The target was an HTH HARE-type domain-containing protein from Mycoplasmatota, possibly just one domain of it: MKTMLDLAIEFLSENKDQDYEFDQIFNHVEENLKSSWEANFVSDRNNYEQVRTKKLGELYRLLTVDGSFIRTHEGLWQLNQQKFN

The starting binder was a nanobody: QVQLQESGGGLVQAGGSLRLSCAASGNTSGIFLMGWYRQAPGKERELVASIIDVSNTKYADSVKGRFTISRDNAKNTVYLQMNSLKPEDTAVYYCAAMSVFSESFDFDDEDAYDYWGQGTQVTVSS

In silico complex, binder last:
């Protein structure tokens, strides 16, 4: 199973000439992991929207702290090209 | 260290509009979520609207369709456009921000917000 990190790198690698909004990266991650999140985290006390909000926070933290990613001064995201050639 | 600075509050007649602004300054790179809370006299503080990045928004039911939150990441500023204002919208409005280091990432949990503005008064007269 691909991780959030794997998917974020995958998305940006295929489109490396463009900067993307966080939400575009998250949509790619969500498309690939939604079934797993529903199976593992959704419950009677924790609906999908609550799970999704936590996953949004987890991805945002990942992009902010991981050296693979750069946030532009316009608030968009790209790969750190020094780490990928 | 982040500072939040609200502006745009004031007195307006019912049916009118106001636009609130909240500028974030300092070390803003770790700000995950920004939003607006309000507190009317004698009431608990309540979430009005929140935004993650530029498009993931949440609204209190009482303001849906009347209020719009937006965020300009280049200016580190969040806005609240308030239309069709009612006397029950009268409150102190607080800007709040949640960092990526929040333990809960729960937009409804007041304690998850790490930074708060001083508040701006909105008064809607009939």
């Amino acid at each position: 199973m691909k991780t959030m990190l794997d998917l974020a790198i995958e998305f940006l690698s295929e489109n490396k000439d463009q900067d993307y909004e966080f939400d575009q990266i998250f949509n790619h991650v969500e498309e690939n992991l939604k079934s797993s999140w529903e199976a593992n985290f959704v419950s009677d006390r924790n609906n999908y929207e609550q799970v999704r909000t936590k996953k949004l926070g987890e991805l945002y933290r990942l992009l902010t702290v991981d050296g693979s990613f750069i946030r532009t001064h316009e608030g968009l995201w790209q790969l750190n090209q020094q780490k990928f050639n | 260290q982040v500072q939040l600075q609200e502006s745009g509050g004031g007195l307006v007649q019912a049916g009118g509009s106001l636009r609130l602004s909240c500028a974030a300054s300092g070390n803003t790179s770790g700000i995950f979520l920004m939003g607006w809370y309000r507190q009317a006299p004698g009431k608990e503080r309540e979430l009005v609207a929140s935004i993650i990045d530029v498009s993931n928004t949440k609204y209190a039911d009482s303001v849906k369709g009347r209020f719009t939150i937006s965020r300009d990441n280049a200016k580190n500023t969040v806005y609240l456009q308030m239309n069709s204002l009612k006397p029950e919208d009268t409150a102190v409005y607080y800007c709040a921000a949640m960092s990526v280091f929040s333990e809960s990432f729960d937009f409804d949990d007041e304690d998850a917000y790490d930074y708060w503005g001083q508040g701006t008064q909105v008064t809607v007269s009939s």

Numbering runs sequentially along each chain, not by an antibody scheme. The nanobody's CDR1 and CDR3 lay along the target's helical stretch from R52 to V65, while CDR2 reached toward the target's E21, F22 and D23. All structures and binding effects here were calculated, not measured.

## Candidate 1

The replacements were I to Y at position 52 and N to F at position 56, in CDR2. Both old residues touched target L56, and N56 hydrogen-bonded to target D23 and R52. The variant was predicted to associate less readily than the starting design. The rings added packing, but N56's bonds and binder S55's backbone bond to D23 disappeared, probably a poor trade.

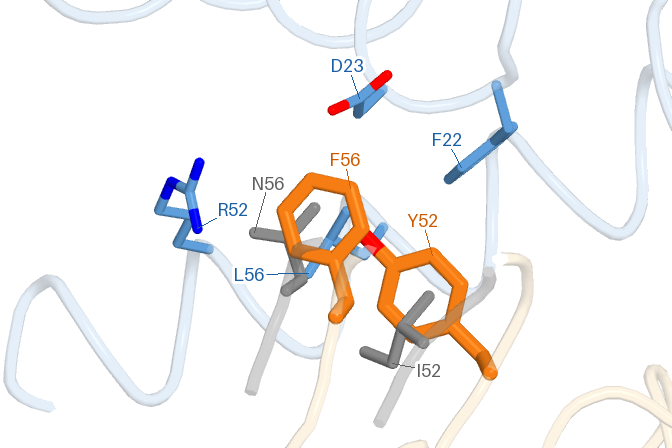
N56F and I52Y near target F22, D23, R52 and L56, with old side chains gray, new ones orange and target residues blue. Only one of the repeated predictions is pictured each time, with dashes for its possible hydrogen bonds; only those that persist from model to model count as bonds in the text.

## Candidate 2

Next came F to A at position 32 (CDR1), which rested on target L56, G57 and Y60, and V to K at position 54 (CDR2), against target E21. Modelled affinity stayed about where it was, and neither was kept. A32 reached only Y60, but K54 formed a salt bridge with E21, perhaps compensating.

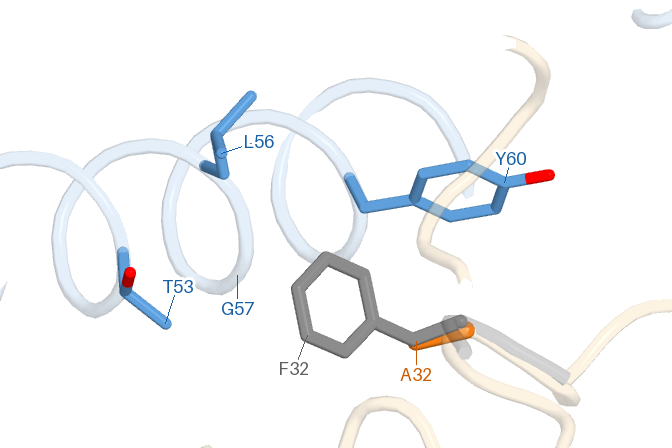
F32A with target T53, L56, G57 and Y60.

## Candidate 3

F to N at position 32 came with F to W at position 107, a CDR3 residue lying on target T53. The pair was computed to reduce affinity. The model could not place this binder reliably, leaving the cause open.

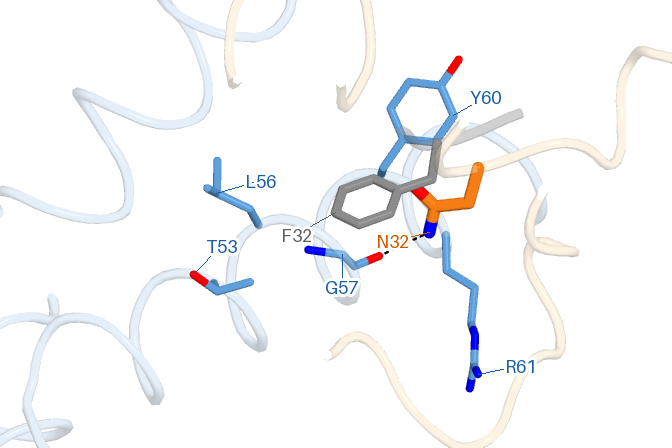
F32N with target T53, L56, G57, Y60 and R61.

## Candidate 4

I to W at position 31, which grazed target Y60, accompanied N to D at position 56, the partner of target D23 and R52. Predicted association was poorer. W31's backbone bonded to Y60 and D56 made a salt bridge with R52, but D56 and binder S55 each lost a bond to D23. Facing carboxylates may have repelled.

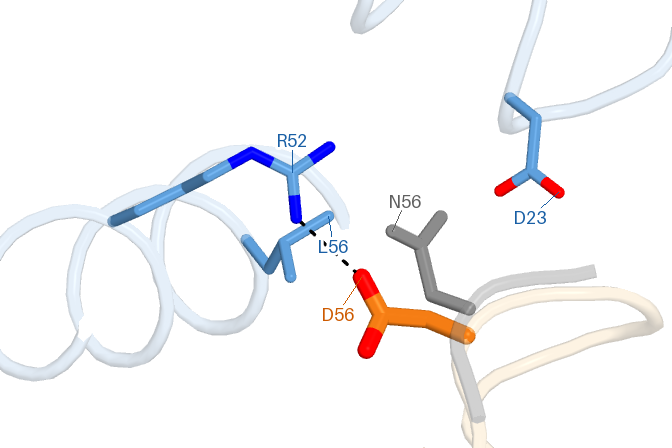
N56D with target D23, R52 and L56.

## Candidate 5

F to V at position 32, over target L56, G57 and Y60, joined S to V at position 55, which hydrogen-bonded to target D23. The model suggested lower affinity. The pose was uncertain, though valine necessarily gave up serine's hydroxyl.

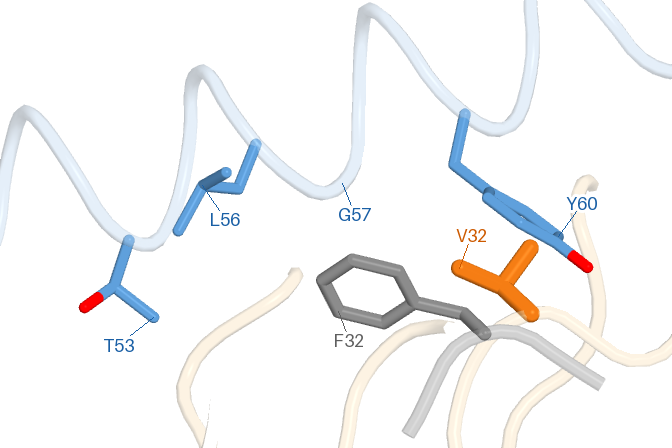
F32V with target T53, L56, G57 and Y60.

## Candidate 6

CDR3 received E to R at position 103, which had no lasting contact, and F to K at position 105, which lay across target K54, G57, E58 and R61. Together they were predicted to weaken binding. Neither new residue engaged the target, so lost aromatic packing was the likely cost.

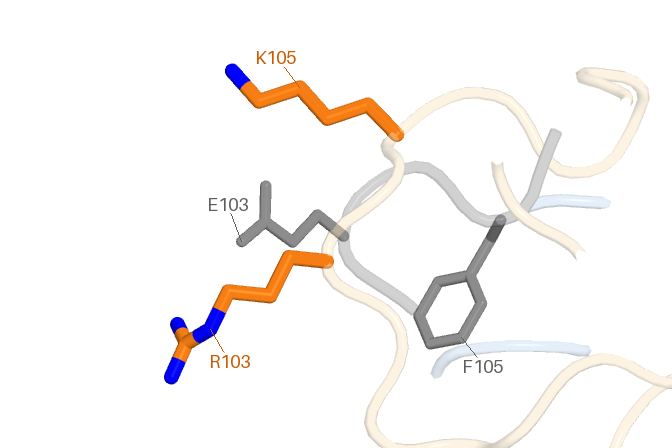
F105K and E103R, with the old binder laid onto the new pose and no target residue close enough to draw.

## Candidate 7

F to S at position 32, the ring on the target helix, came with D to H at position 53, which touched target F22 near the acidic E21 and D23. The variant was expected to associate far less readily. No dependable pose emerged to explain why.

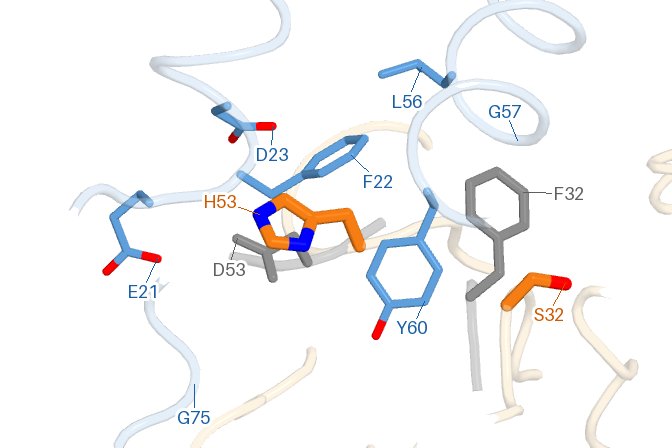
D53H and F32S with target E21, F22, D23, L56, G57, Y60 and G75.

## Candidate 8

N to M at position 56, bonded to target D23 and R52, was paired with S to L at position 102, whose backbone bonded to target R61. Modelled affinity fell. L102 kept its bond, while M56 merely packed against target F22, D23 and L56. Despite a new salt bridge from binder D53 to target R71, losing polar bonds around D23 again seemed costly.

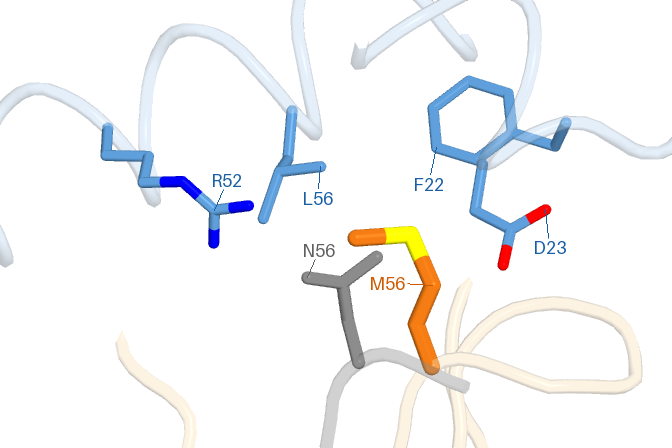
N56M with target F22, D23, R52 and L56.

## Candidate 9

The replacements were T to L at position 28, at the edge of target R71, and I to P at position 52, on target L56. The computed effect was a large loss of affinity. The binder had no trustworthy placement; proline may have distorted CDR2.

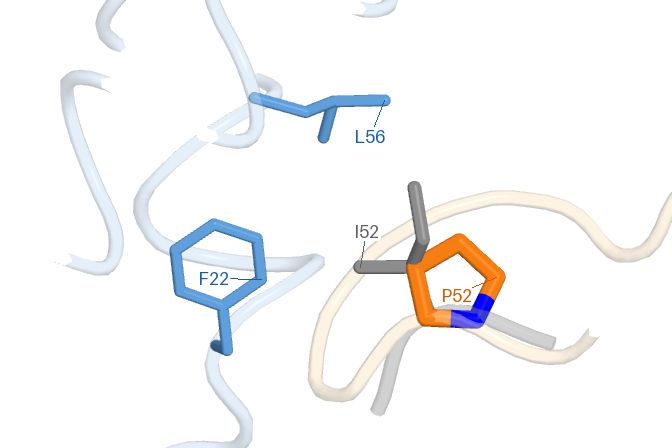
I52P with target F22 and L56, the variant laid onto the earlier design's pose.

## Candidate 10

F to Y at position 32, on target L56, G57 and Y60, came with D to S at position 53, near target E21 and D23. The variant was predicted to associate more readily and became the best design so far. Y32 kept the ring's packing and hydrogen-bonded to G57's backbone. S53 exchanged charge repulsion for a hydrogen bond to D23. Either or both could have helped.

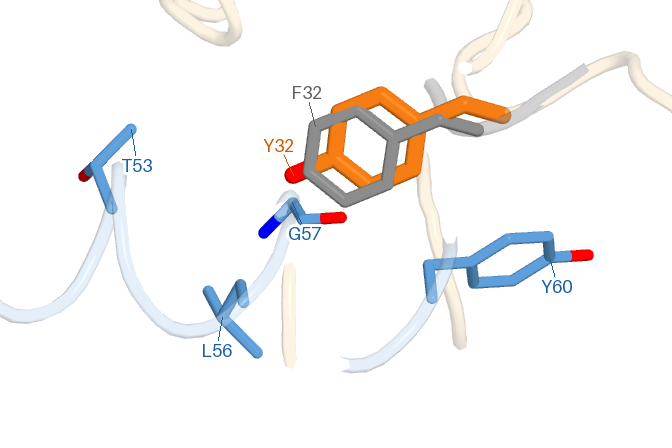
F32Y with target T53, L56, G57 and Y60.

## Candidate 11

G to E at position 30, which brushed target T64, joined S to R at position 53, now bonded to target D23. The model put affinity far below that of candidate 10. The pose was unresolved, but nearby acids evidently did not guarantee that arginine would fit.

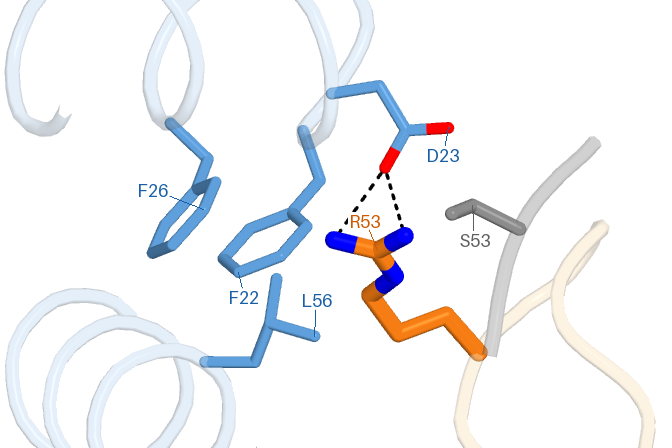
S53R with target F22, D23, F26 and L56.

## Candidate 12

S to T at position 53, facing target D23, accompanied V to P at position 100, which packed on target Y60 and R61 and bonded to R61 through its backbone. The pair was predicted to reduce affinity. These interactions all survived, so the contacts did not explain the loss.

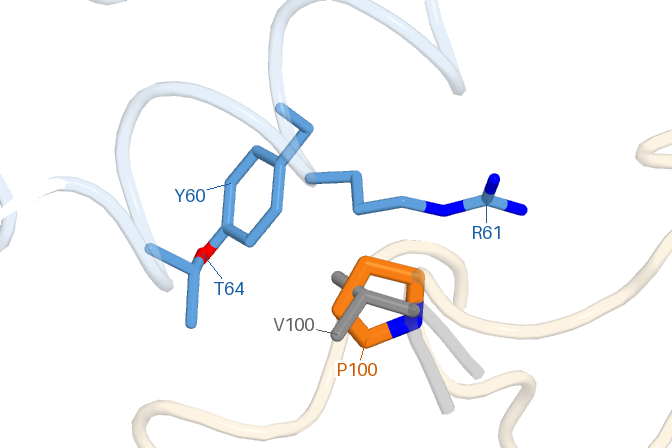
V100P with target Y60, R61 and T64.

## Candidate 13

Here the replacements were S to F at position 29, which skimmed target T64, and F to P at position 107, on target T53. Predicted association improved, making this the best design so far. F29 packed against target T64 and R71, with a backbone bond to R71, while P107 nearly left T53. The new CDR1 surface plausibly outweighed that loss.

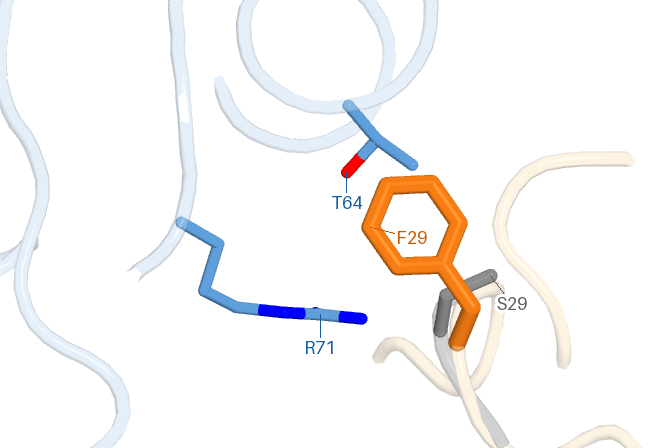
S29F with target T64 and R71.

## Candidate 14

CDR2 received S to R at position 55, bonded to target D23, and T to I at position 57, which made no consistent contact. Modelled affinity was essentially unchanged, and neither was kept. R55 lost the side-chain bond but retained the backbone bond and packing, which perhaps sufficed; I57 remained unengaged.

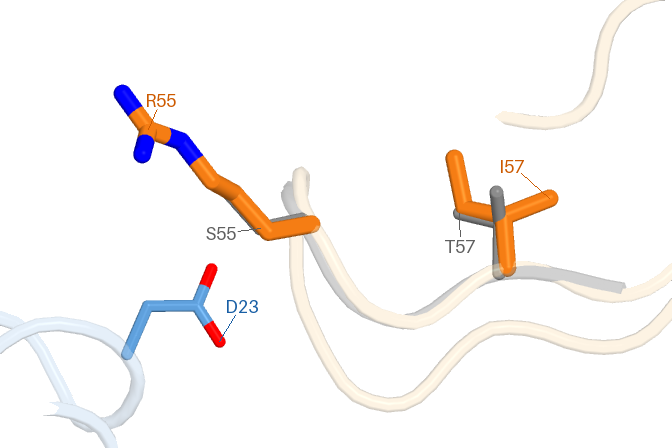
S55R and T57I with target D23.

## Candidate 15

G to A at position 30, beside target T64, came with V to A at position 100, on target Y60, R61 and T64. The computed effect was weaker binding. A100 kept those neighbours but presumably filled the space less well. A30 made only glancing contact, and binder F29 lost its bond to target R71.

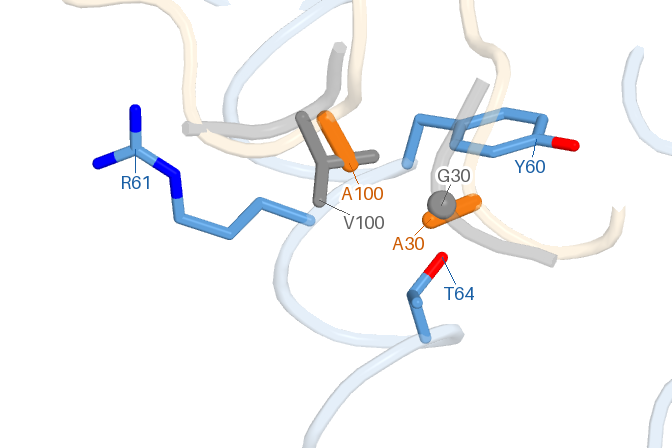
V100A and G30A with target Y60, R61 and T64.

## Candidate 16

Y to H at position 32 and S to N at position 53 replaced the hydroxyls bonded to target G57 and D23, respectively. The variant was predicted to associate much less readily. Without a credible pose, the loss could not be assigned to either.

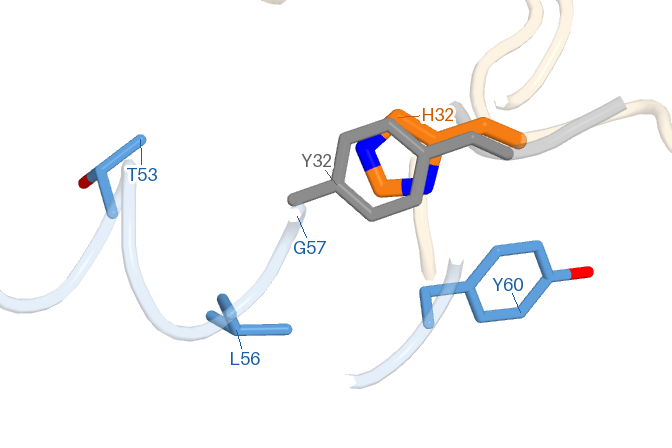
Y32H with target T53, L56, G57 and Y60.

## Candidate 17

I to V at position 52, by now touching target F22, L56 and Y60, joined M to I at position 98, a CDR3 residue without stable target contact. The model suggested higher affinity, and both were carried forward. V52 retained F22 and L56, and I98 stayed off the target. The contacts offered no explanation; the loops may have settled better.

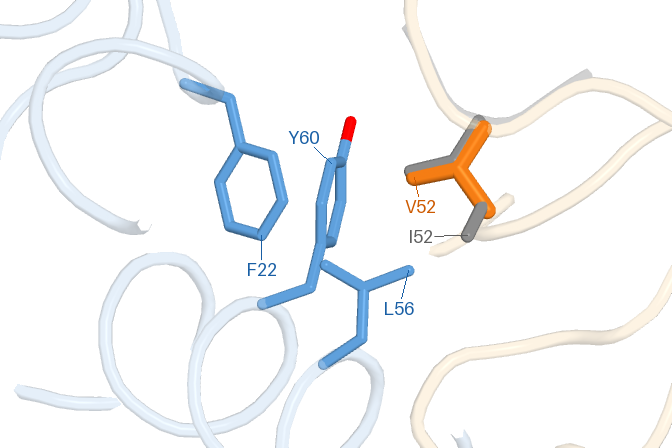
I52V with target F22, L56 and Y60.

## Candidate 18

Y to S at position 32, over target L56, G57 and Y60, accompanied V to T at position 100, on target Y60, R61 and T64. The predicted affinity loss was large. S32 retained only Y60, T100 lost Y60, and binder F105 shifted off target E58 and R61. The hydrophobic centre of the interface had probably loosened.

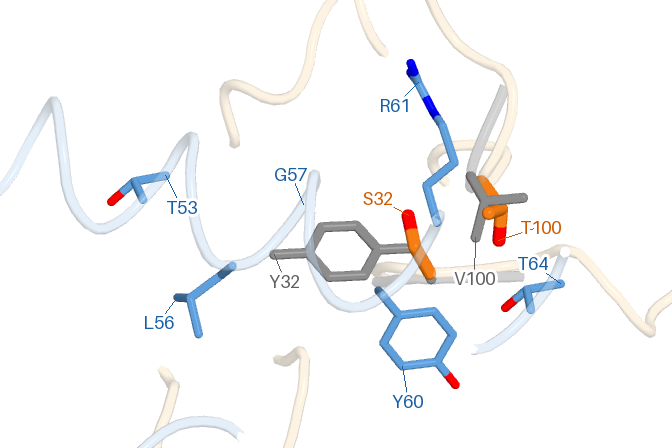
V100T and Y32S with target T53, L56, G57, Y60, R61 and T64.

## Candidate 19

F to S at position 29, on target T64, came with Y to W at position 32, bonded to target G57. Predicted association was poorer than for the best design so far. S29 only grazed the surface, and W32 kept the packing without the hydrogen bond. Either loss could have contributed.

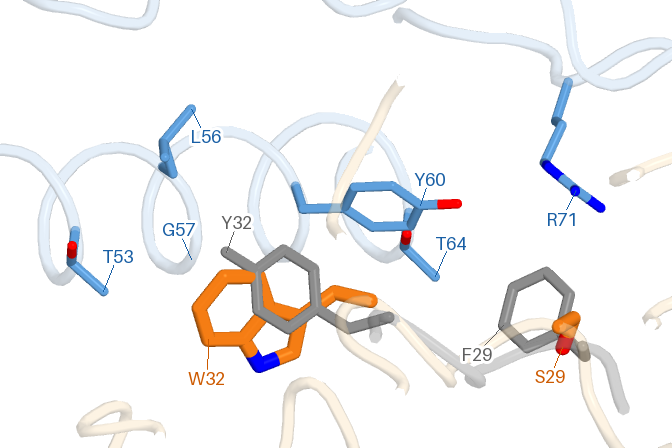
Y32W and F29S with target T53, L56, G57, Y60, T64 and R71.

## The final design

Candidate 17 was the best overall, with a confidently modelled interface and predicted binding far better than the start's. It carried F29, Y32, V52, S53, I98 and P107: QVQLQESGGGLVQAGGSLRLSCAASGNTFGIYLMGWYRQAPGKERELVASIVSVSNTKYADSVKGRFTISRDNAKNTVYLQMNSLKPEDTAVYYCAAISVFSESFDPDDEDAYDYWGQGTQVTVSS

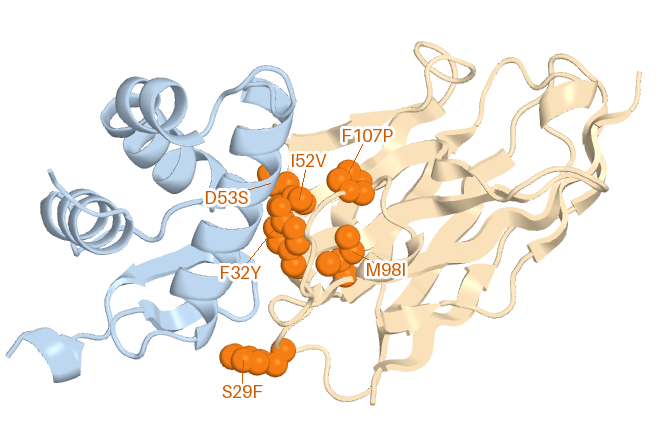
The whole final complex, target pale blue and binder pale orange, with side chains that differ from the start as orange spheres.

Replacements always came in pairs, so individual preferences remain inferences. Along the target helix, the predictions favored hydrophobic cover: binder Y32 over L56, G57 and Y60, with its hydrogen bond to G57; binder V100 on Y60, R61 and T64; binder F105 across G57, E58 and R61; and binder F29 on T64. Binder F101 covered target V65, and the backbones of positions 100 and 102 held target R61.

In CDR2, they favored a compact aliphatic residue at 52 against target F22 and L56, and small, neutral hydrogen-bonding residues facing target D23: S53, S55 and N56, the last also reaching target R52. Arginine appeared tolerable at 55.

The predictions argued against acidic or hydrophobic replacements at 56, large side chains at 53, proline at 52, lysine at 105 and departures from valine at 100. Shrinking the ring at 32 also fared poorly, except when alanine arrived together with K54 and its salt bridge to target E21.